# Substitutions in a minibinder against a class II aldolase

Our target is a class II aldolase from Alphaproteobacteria.

Target sequence: MSDENDLRQAIVDACNVLNSSGINQGTAGNISLRHGNQMLISPSATPYDQMTAEMIAATDLDSDPTATPIGHWQGPRKPSTEWRFHWQLLQQRPEISAVVHAHPPFCTSLAILRKDIPACHYMVAAFGGNDVKCAGYATFGSQHLADLALTAMAGRHACLLANHGMITVGTSLDQAMWRAVELEALARQYHQALQIGEPVILSTAEIDETLALFAGYGRNDD

Starting binder sequence: FKLDDSERKFYKNMFRRFYKKYGDEFFSHFGLTAEEFEEIMNSPDFDDYFPGLYETLRFFMLSKR

Computed backbone of the complex, before any changes:
């Protein structure tokens, strides 16, 4: 059995879902997975409907790929030009196994305004706290952007990237993809609320009370 | 509501991976047995179940944050 090949194919499938769901357009987004000591990542400039498992790039998480201008990789195609924040997140946060990046319309609209997403809905807790921060602007693919993203994502499972898009992470590809879907939904709700009034922001206590109730939902012991 | 074929495959596989990862806790939250869940996954009417399944998944995953 080839676990690596299954993970490579999962990246390909997830990239196609990003496009079919409207979370991503064209080849703008990119996805990475931890596989042992390596990062597997979608290649640059490759139409998702033509992408194959073979085309997924691999690079070591042990070495410092920033020692060269493009880094070191295995595979027939260069990794995504945005590989630096993927690599740095996987390397510095060992609990993370998946990183998803895209430019979905509502997240990107808030990112253009450089707005954080506050506790406008209890679902904000899906991202690790009571907000989702917008990292400052830096050139796509740069080390500076990676540094800003890690700072914005401290203690969180998502961030916005100013004038750019968003990142979600997970302990699995499924979790990171689920967070991508939910982050865009949250961003849409916040965006729409801002157009018609002043959002009322939930307290941490209000969020915690709701989460405690749902922790017991569906159990037969009550 | 209608999923395209690639979306349907992706979400079915996602649901299967989640219930394998979380076991009885997953099934308890959904109010389904593993057999019932697989019957839904294999149903020609899966798309009709999907919105409710996904909403239930949202609350389950929120509890796992």
């Amino acid at each position: 059995m080839s676990d690596e090949n299954d993970l490579r194919q999962a990246i390909v499938d997830a990239c196609n879902v990003l496009n079919s769901s409207g979370i991503n357009q064209g080849t703008a987004g990119n996805i990475s997975l931890r596989h042992g000591n390596q990062m597997l990542i979608s290649p640059s400039a490759t139409p998702y409907d033509q992408m194959t498992a073979e085309m997924i790039a691999a690079t070591d998480l042990d070495s410092d790929p920033t020692a060269t201008p493009i880094g070191h990789w295995q595979g027939p195609r260069k990794p995504s030009t945005e590989w630096r924040f993927h690599w740095q997140l996987l390397q510095q946060r060992p609990e993370i196994s998946a990183v998803v990046h895209a430019h979905p319309p509502f997240c990107t609209s808030l990112a253009i305004l450089r707005k954080d997403i506050p506790a406008c809905h209890y679902m904000v807790a899906a991202f690790g706290g009571n907000d989702v921060k917008c990292a400052g602007y830096a050139t796509f693919g740069s080390q500076h952007l990676a540094d800003l993203a890690l700072t914005a994502m401290a203690g969180r499972h998502a961030c916005l990237l100013a004038n750019h898009g968003m990142i979600t992470v997970g302990t699995s590809l499924d979790q990171a993809m689920w967070r991508a879907v939910e982050l865009e939904a949250l961003a849409r709700q916040y965006h729409q609320a801002l157009q018609i009034g002043e959002p009322v922001i939930l307290s941490t206590a209000e969020i915690d009370e709701t989460l405690a109730l749902f922790a017991g939902y569906g159990r037969n012991d009550d | 509501f209608k999923l395209d074929d690639s979306e349907r495959k992706f979400y079915k596989n996602m649901f299967r991976r989640f219930y394998k990862k979380y076991g009885d806790e997953f099934f308890s939250h959904f109010g389904l047995t593993a057999e019932e869940f697989e019957e839904i996954m294999n149903s020609p009417d899966f798309d009709d179940y999907f919105p409710g399944l996904y909403e239930t998944l949202r609350f389950f995953m929120l509890s796992k944050r």

The structures and binding effects here are all model predictions, so experiments might tell a different story.

## Step 1: Asp4→Ser, Ser28→Lys and Arg65→Gln

We begin with Asp4→Ser, Ser28→Lys and Arg65→Gln, and predicted binding is much stronger. At the binder's tail, Arg65 rests against target Leu211. Gln65 instead meets target Ala126 and hydrogen bonds to Arg179 and the backbone of Ala125. At the other end, Asp4 only grazes target Ser20, whereas Ser4 hydrogen bonds to it. Position 28 has no lasting contact with either side chain.

The new hydrogen bonds plausibly secure both ends of the chain, though we can't credit any single substitution. This design becomes the current lead.

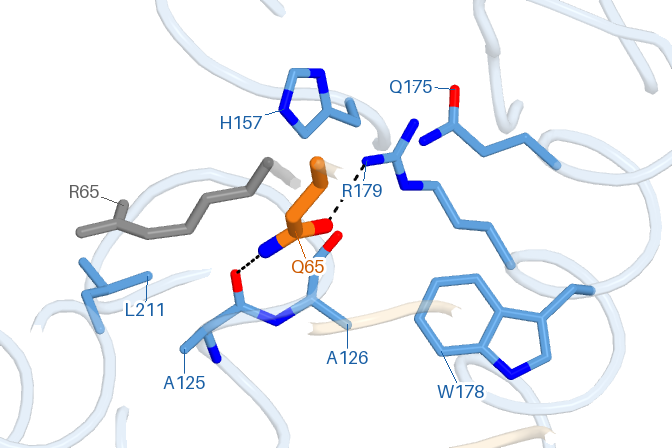
Arg65→Gln, with the old side chain in gray, the new one in orange, and target residues including Ala125, Arg179 and Leu211 in blue. Here and below, any dashes link polar atoms that lie close in one sampled model; the description keeps to bonds found in a majority of the models.

## Step 2: Phe10→Arg, Arg17→Thr and Arg58→Asn

Together, Phe10→Arg, Arg17→Thr and Arg58→Asn are predicted to impair binding severely. In the current lead, Phe10 covers target Val17 and Met177, while Arg17 and Arg58 form salt bridges to target Asp174 and Glu182, respectively. The variant can't be placed reliably, so its contacts are unknown. Still, putting a charge on a hydrophobic patch while removing both bridges seems a likely cause.

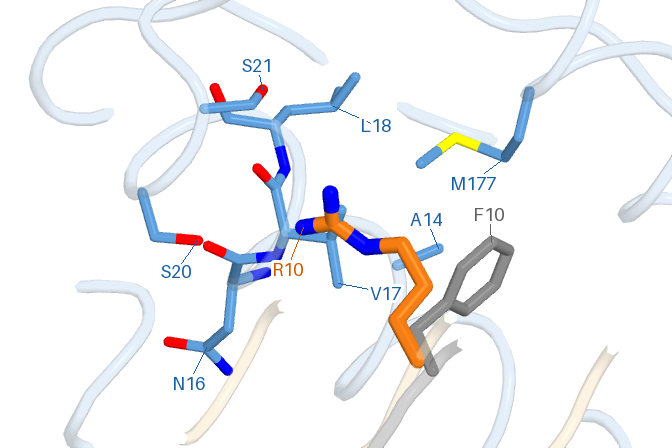
Phe10→Arg near target Val17 and Met177, with the variant superimposed on the current lead's pose.

## Step 3: Arg17→Tyr, Phe18→Asn and Arg58→Asn

With Arg17→Tyr, Phe18→Asn and Arg58→Asn, the design is predicted to bind far worse. Tyr17 lies against target Ser172 and Asp174, and Asn18 hydrogen bonds to that aspartate where Phe18 simply touched it. Asn58 keeps target Met123 but trades Glu182 for a hydrogen bond to Trp178. Both salt bridges are gone, and neutral contacts apparently don't make up for them.

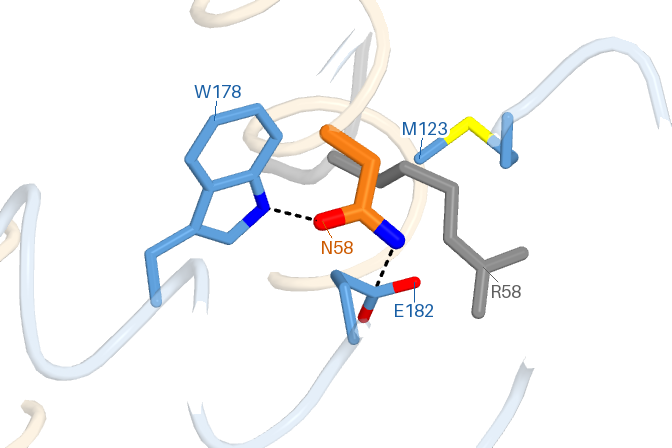
Arg58→Asn beside target Met123, Trp178 and Glu182.

## Step 4: Glu7→Asn, Tyr11→Phe and His29→Tyr

Next come Glu7→Asn, Tyr11→Phe and His29→Tyr, and predicted binding is much weaker. Packing actually grows in places: Phe11 settles on target Val181, which Tyr11 only brushed, and Tyr29 adds target Gly218 to the histidine's contact with Tyr217. But the shorter Asn7 all but loses target Ser21, and the binder's Ser4 loses its hydrogen bond. Loosening that end may outweigh the gains, though the substitutions aren't separated here.

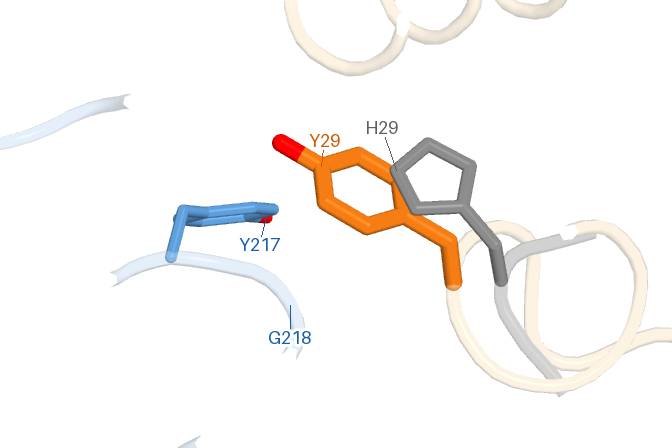
His29→Tyr beside target Tyr217 and Gly218.

## Step 5: Leu62→Ile

On its own, Leu62→Ile is predicted to be deleterious. Leu62, on the binder's fourth helix, nestles among target Met123, Ala126, Trp178 and Phe214. Isoleucine keeps the others but loses Ala126. It is similarly hydrophobic and branches closer to the backbone, which suggests that shape matters in this pocket.

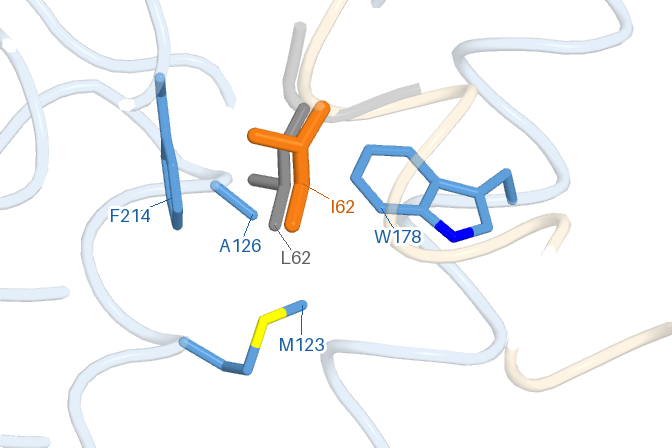
Leu62→Ile among target Met123, Ala126, Trp178 and Phe214.

## Step 6: Met14→Phe

Met14→Phe, on the first helix, is predicted to impair binding greatly. The methionine lies against target Asp174, while the ring reaches target Met177, Trp178 and Val181. That sounds attractive, but look at its neighbors on the binder: Phe10 shifts off target Met177, Glu7 leaves target Ser21, and Ser4 loses its hydrogen bond. The rigid ring probably pushes the helix out of its seat.

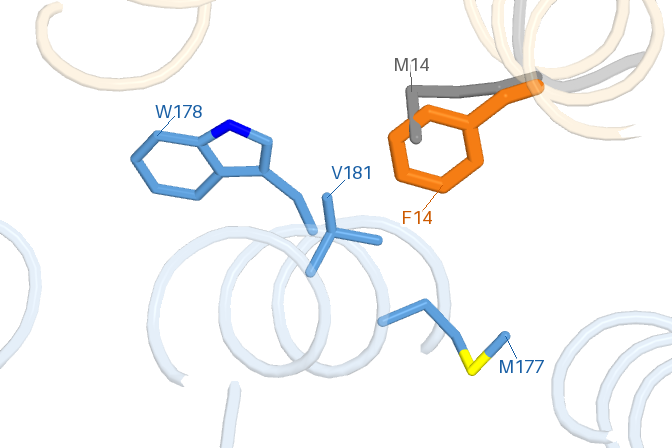
Met14→Phe near target Met177, Trp178 and Val181, with the old binder superimposed on the new pose.

## Step 7: Arg17→Tyr, Arg58→Ala and Phe59→Trp

Combining Arg17→Tyr, Arg58→Ala and Phe59→Trp gives far weaker predicted binding, and the binder sits differently. Tyr17 swaps the salt bridge to target Asp174 for a hydrogen bond and leans on Ala14, Val17 and Met177. Ala58 touches target Trp178 in place of Met123 and Glu182. Trp59, like the phenylalanine, contacts target Phe214 and Tyr217. The lost charge pairs are again the natural suspects.

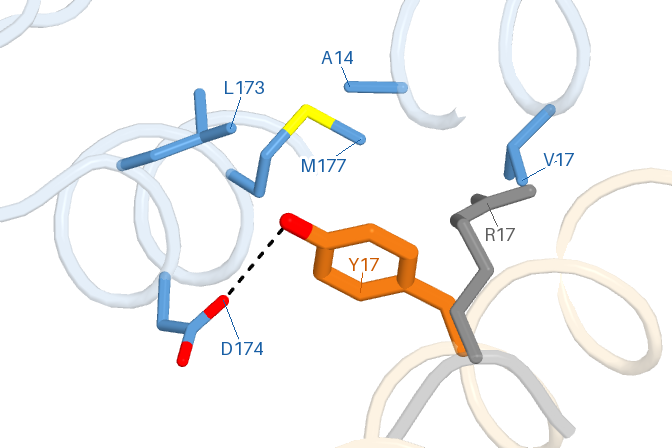
Arg17→Tyr near target Ala14, Val17, Asp174 and Met177, with the old binder superimposed on the new pose.

## Step 8: Leu62→Ser

The Leu62→Ser variant is predicted to bind much worse. Of the target residues surrounding the leucine, serine reaches only Phe214. Such a small, polar side chain presumably leaves the hydrophobic pocket largely unfilled.

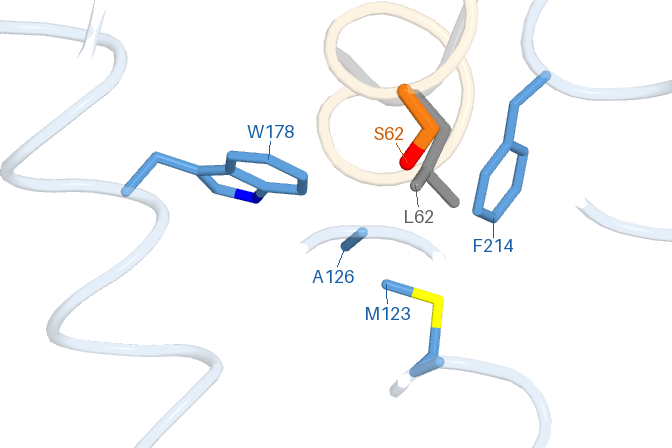
Leu62→Ser with target Met123, Ala126, Trp178 and Phe214.

## Step 9: Phe15→Tyr

Phe15→Tyr is predicted to be about neutral. Neither ring at this first-helix position holds a contact with the target, so the hydroxyl likely has little to offer. The binder's Phe59 loses touch with target Tyr217 at no evident cost. We keep Phe15.

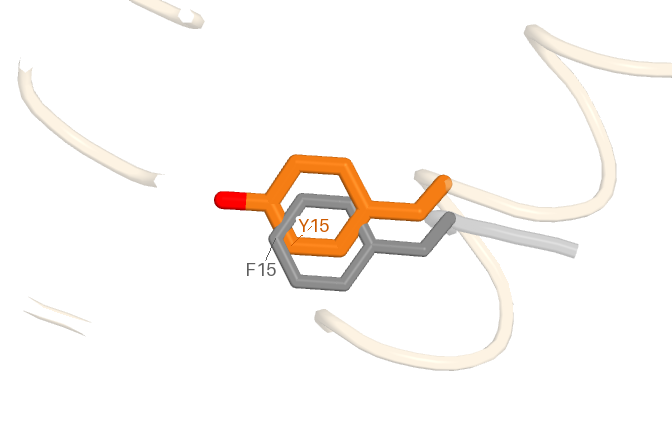
Phe15→Tyr, with no target residue near enough to draw.

## Step 10: Lys28→Glu

Reversing a charge with Lys28→Glu leaves predicted binding essentially unchanged. Neither side chain steadily engages the target from this spot on the second helix, which may explain the tolerance. The current lead retains Lys28.

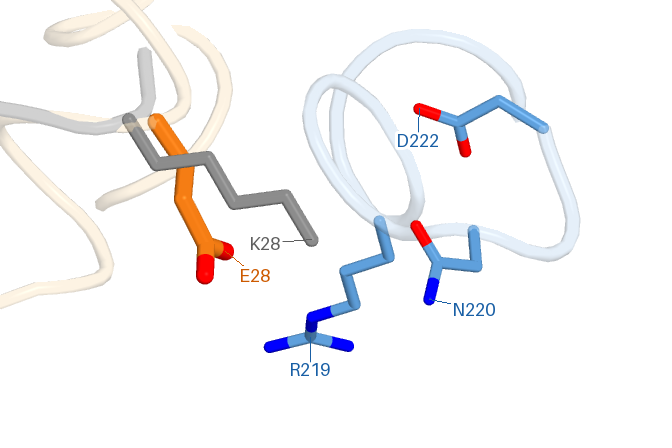
Lys28→Glu with target Arg219, Asn220 and Asp222.

## Step 11: Phe10→Ile, Arg58→Glu and Phe59→Val

Now take Phe10→Ile, Arg58→Glu and Phe59→Val, a set predicted to be strongly deleterious. No trustworthy pose emerges, so we can reason only from the old contacts. Both aromatic rings give way to smaller side chains, and the arginine paired with target Glu182 becomes an acid that could repel it.

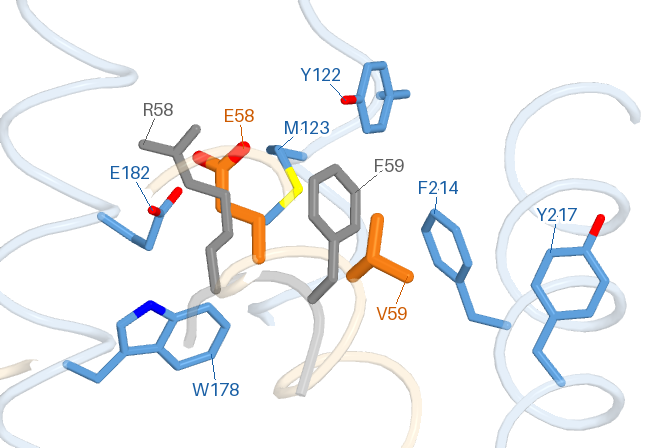
Arg58→Glu and Phe59→Val with target residues including Met123, Glu182, Phe214 and Tyr217.

## Step 12: Leu62→Asn

Predicted binding is far weaker with Leu62→Asn. Asparagine still reaches target Ala126, Trp178 and Phe214 but loses Met123, and the binder's Gln65 no longer hydrogen bonds to target Arg179. Although close to leucine in size, a polar amide is probably costly to bury here.

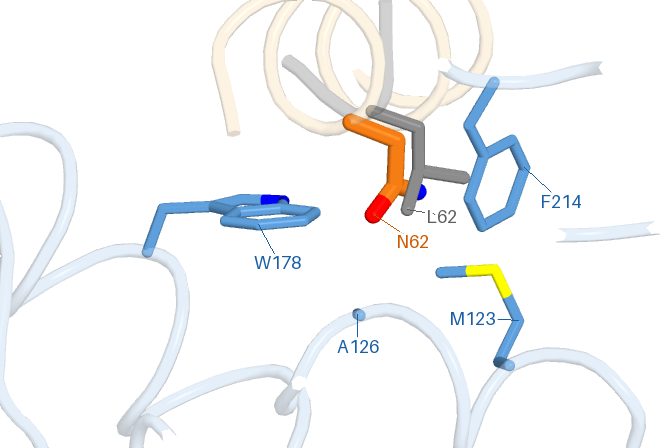
Leu62→Asn among target Met123, Ala126, Trp178 and Phe214.

## Step 13: Phe18→Gln

Phe18→Gln, made on the design from step 1, is predicted to improve binding. The phenylalanine presses a nonpolar ring against target Asp174, whereas glutamine donates a hydrogen bond, likely a better match for a carboxylate. Asn18 also makes this bond in step 3, where losing the arginines may mask any benefit. Gln18 joins the current lead.

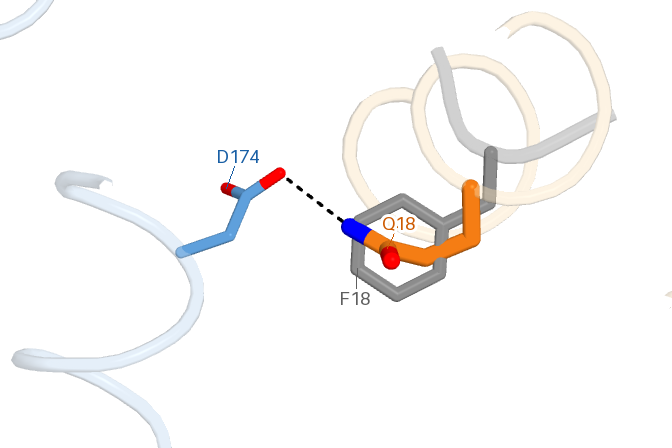
Phe18→Gln beside target Asp174.

## Step 14: His29→Phe

With His29→Phe, the design is predicted to bind better. The histidine on the second helix touches target Tyr217, and phenylalanine extends that contact to Gly218. A larger, less polar ring may lie more snugly on this target loop. Tyrosine makes the same contacts in step 4, but the accompanying substitutions obscure its own effect. We carry Phe29 forward.

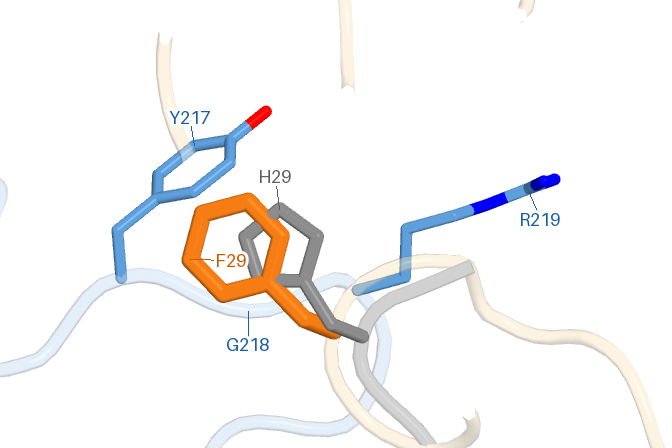
His29→Phe beside target Tyr217, Gly218 and Arg219.

## Step 15: Ser6→Val, Lys28→Glu and Asp48→Lys

Ser6→Val, Lys28→Glu and Asp48→Lys are together predicted to be roughly neutral. Val6 rests on target Asn16 and Val17, which serine only skimmed. Lys28 touches target Asn220 in the current lead, and Glu28 hardly does, while position 48 has no stable contact either way. Small gains and losses may cancel, and we keep none of these substitutions.

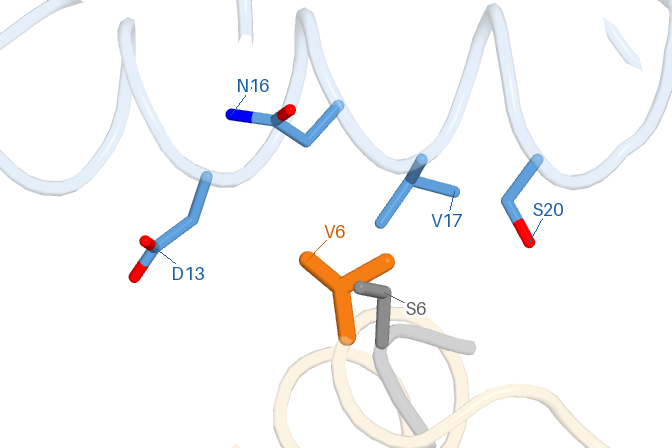
Ser6→Val near target Asp13, Asn16, Val17 and Ser20.

## The resulting design

The best design is the one from step 14, carrying Asp4→Ser, Phe18→Gln, Ser28→Lys, His29→Phe and Arg65→Gln. It is predicted to bind far better than the start, and its interface is modelled with confidence.

Final sequence: FKLSDSERKFYKNMFRRQYKKYGDEFFKFFGLTAEEFEEIMNSPDFDDYFPGLYETLRFFMLSKQ

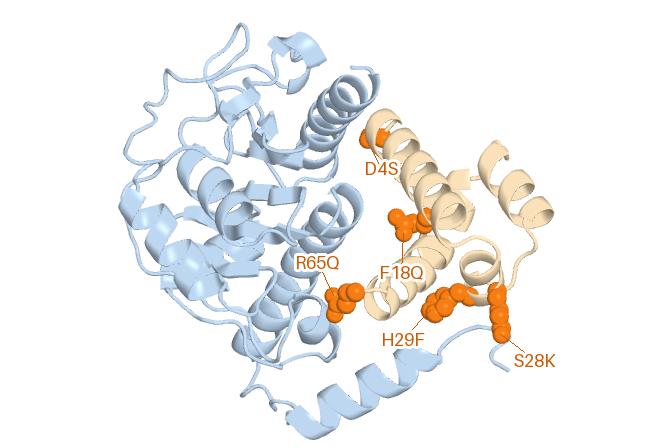
The final complex, with the target in pale blue, the binder in pale orange, and side chains that differ from the start as orange spheres.

## What this target wants from a binder

The predictions favor well-fitted hydrophobic side chains flanked by polar partners. The clearest case is binder position 62, where leucine suits the pocket around target Ala126, Trp178 and Phe214 better than isoleucine, and far better than serine or asparagine. Phenylalanine at 29 suits the target's Tyr217 loop. Phe10, on target Val17 and Met177, and Phe59, on target Phe214, also look worth keeping, though they are only changed in combinations.

For target Asp174 and Glu182, the predictions favor arginines at binder positions 17 and 58, again judging from combined substitutions, along with glutamine at 18 to hydrogen bond to the aspartate. Ser4 and Gln65, which arrive together, supply hydrogen bonds at the binder's ends.

What should we avoid? The predictions argue against stripping those arginines, burying a polar group at 62, or replacing the flexible Met14 with a bulky ring, while positions 15 and 28 tolerate the single substitutions tried.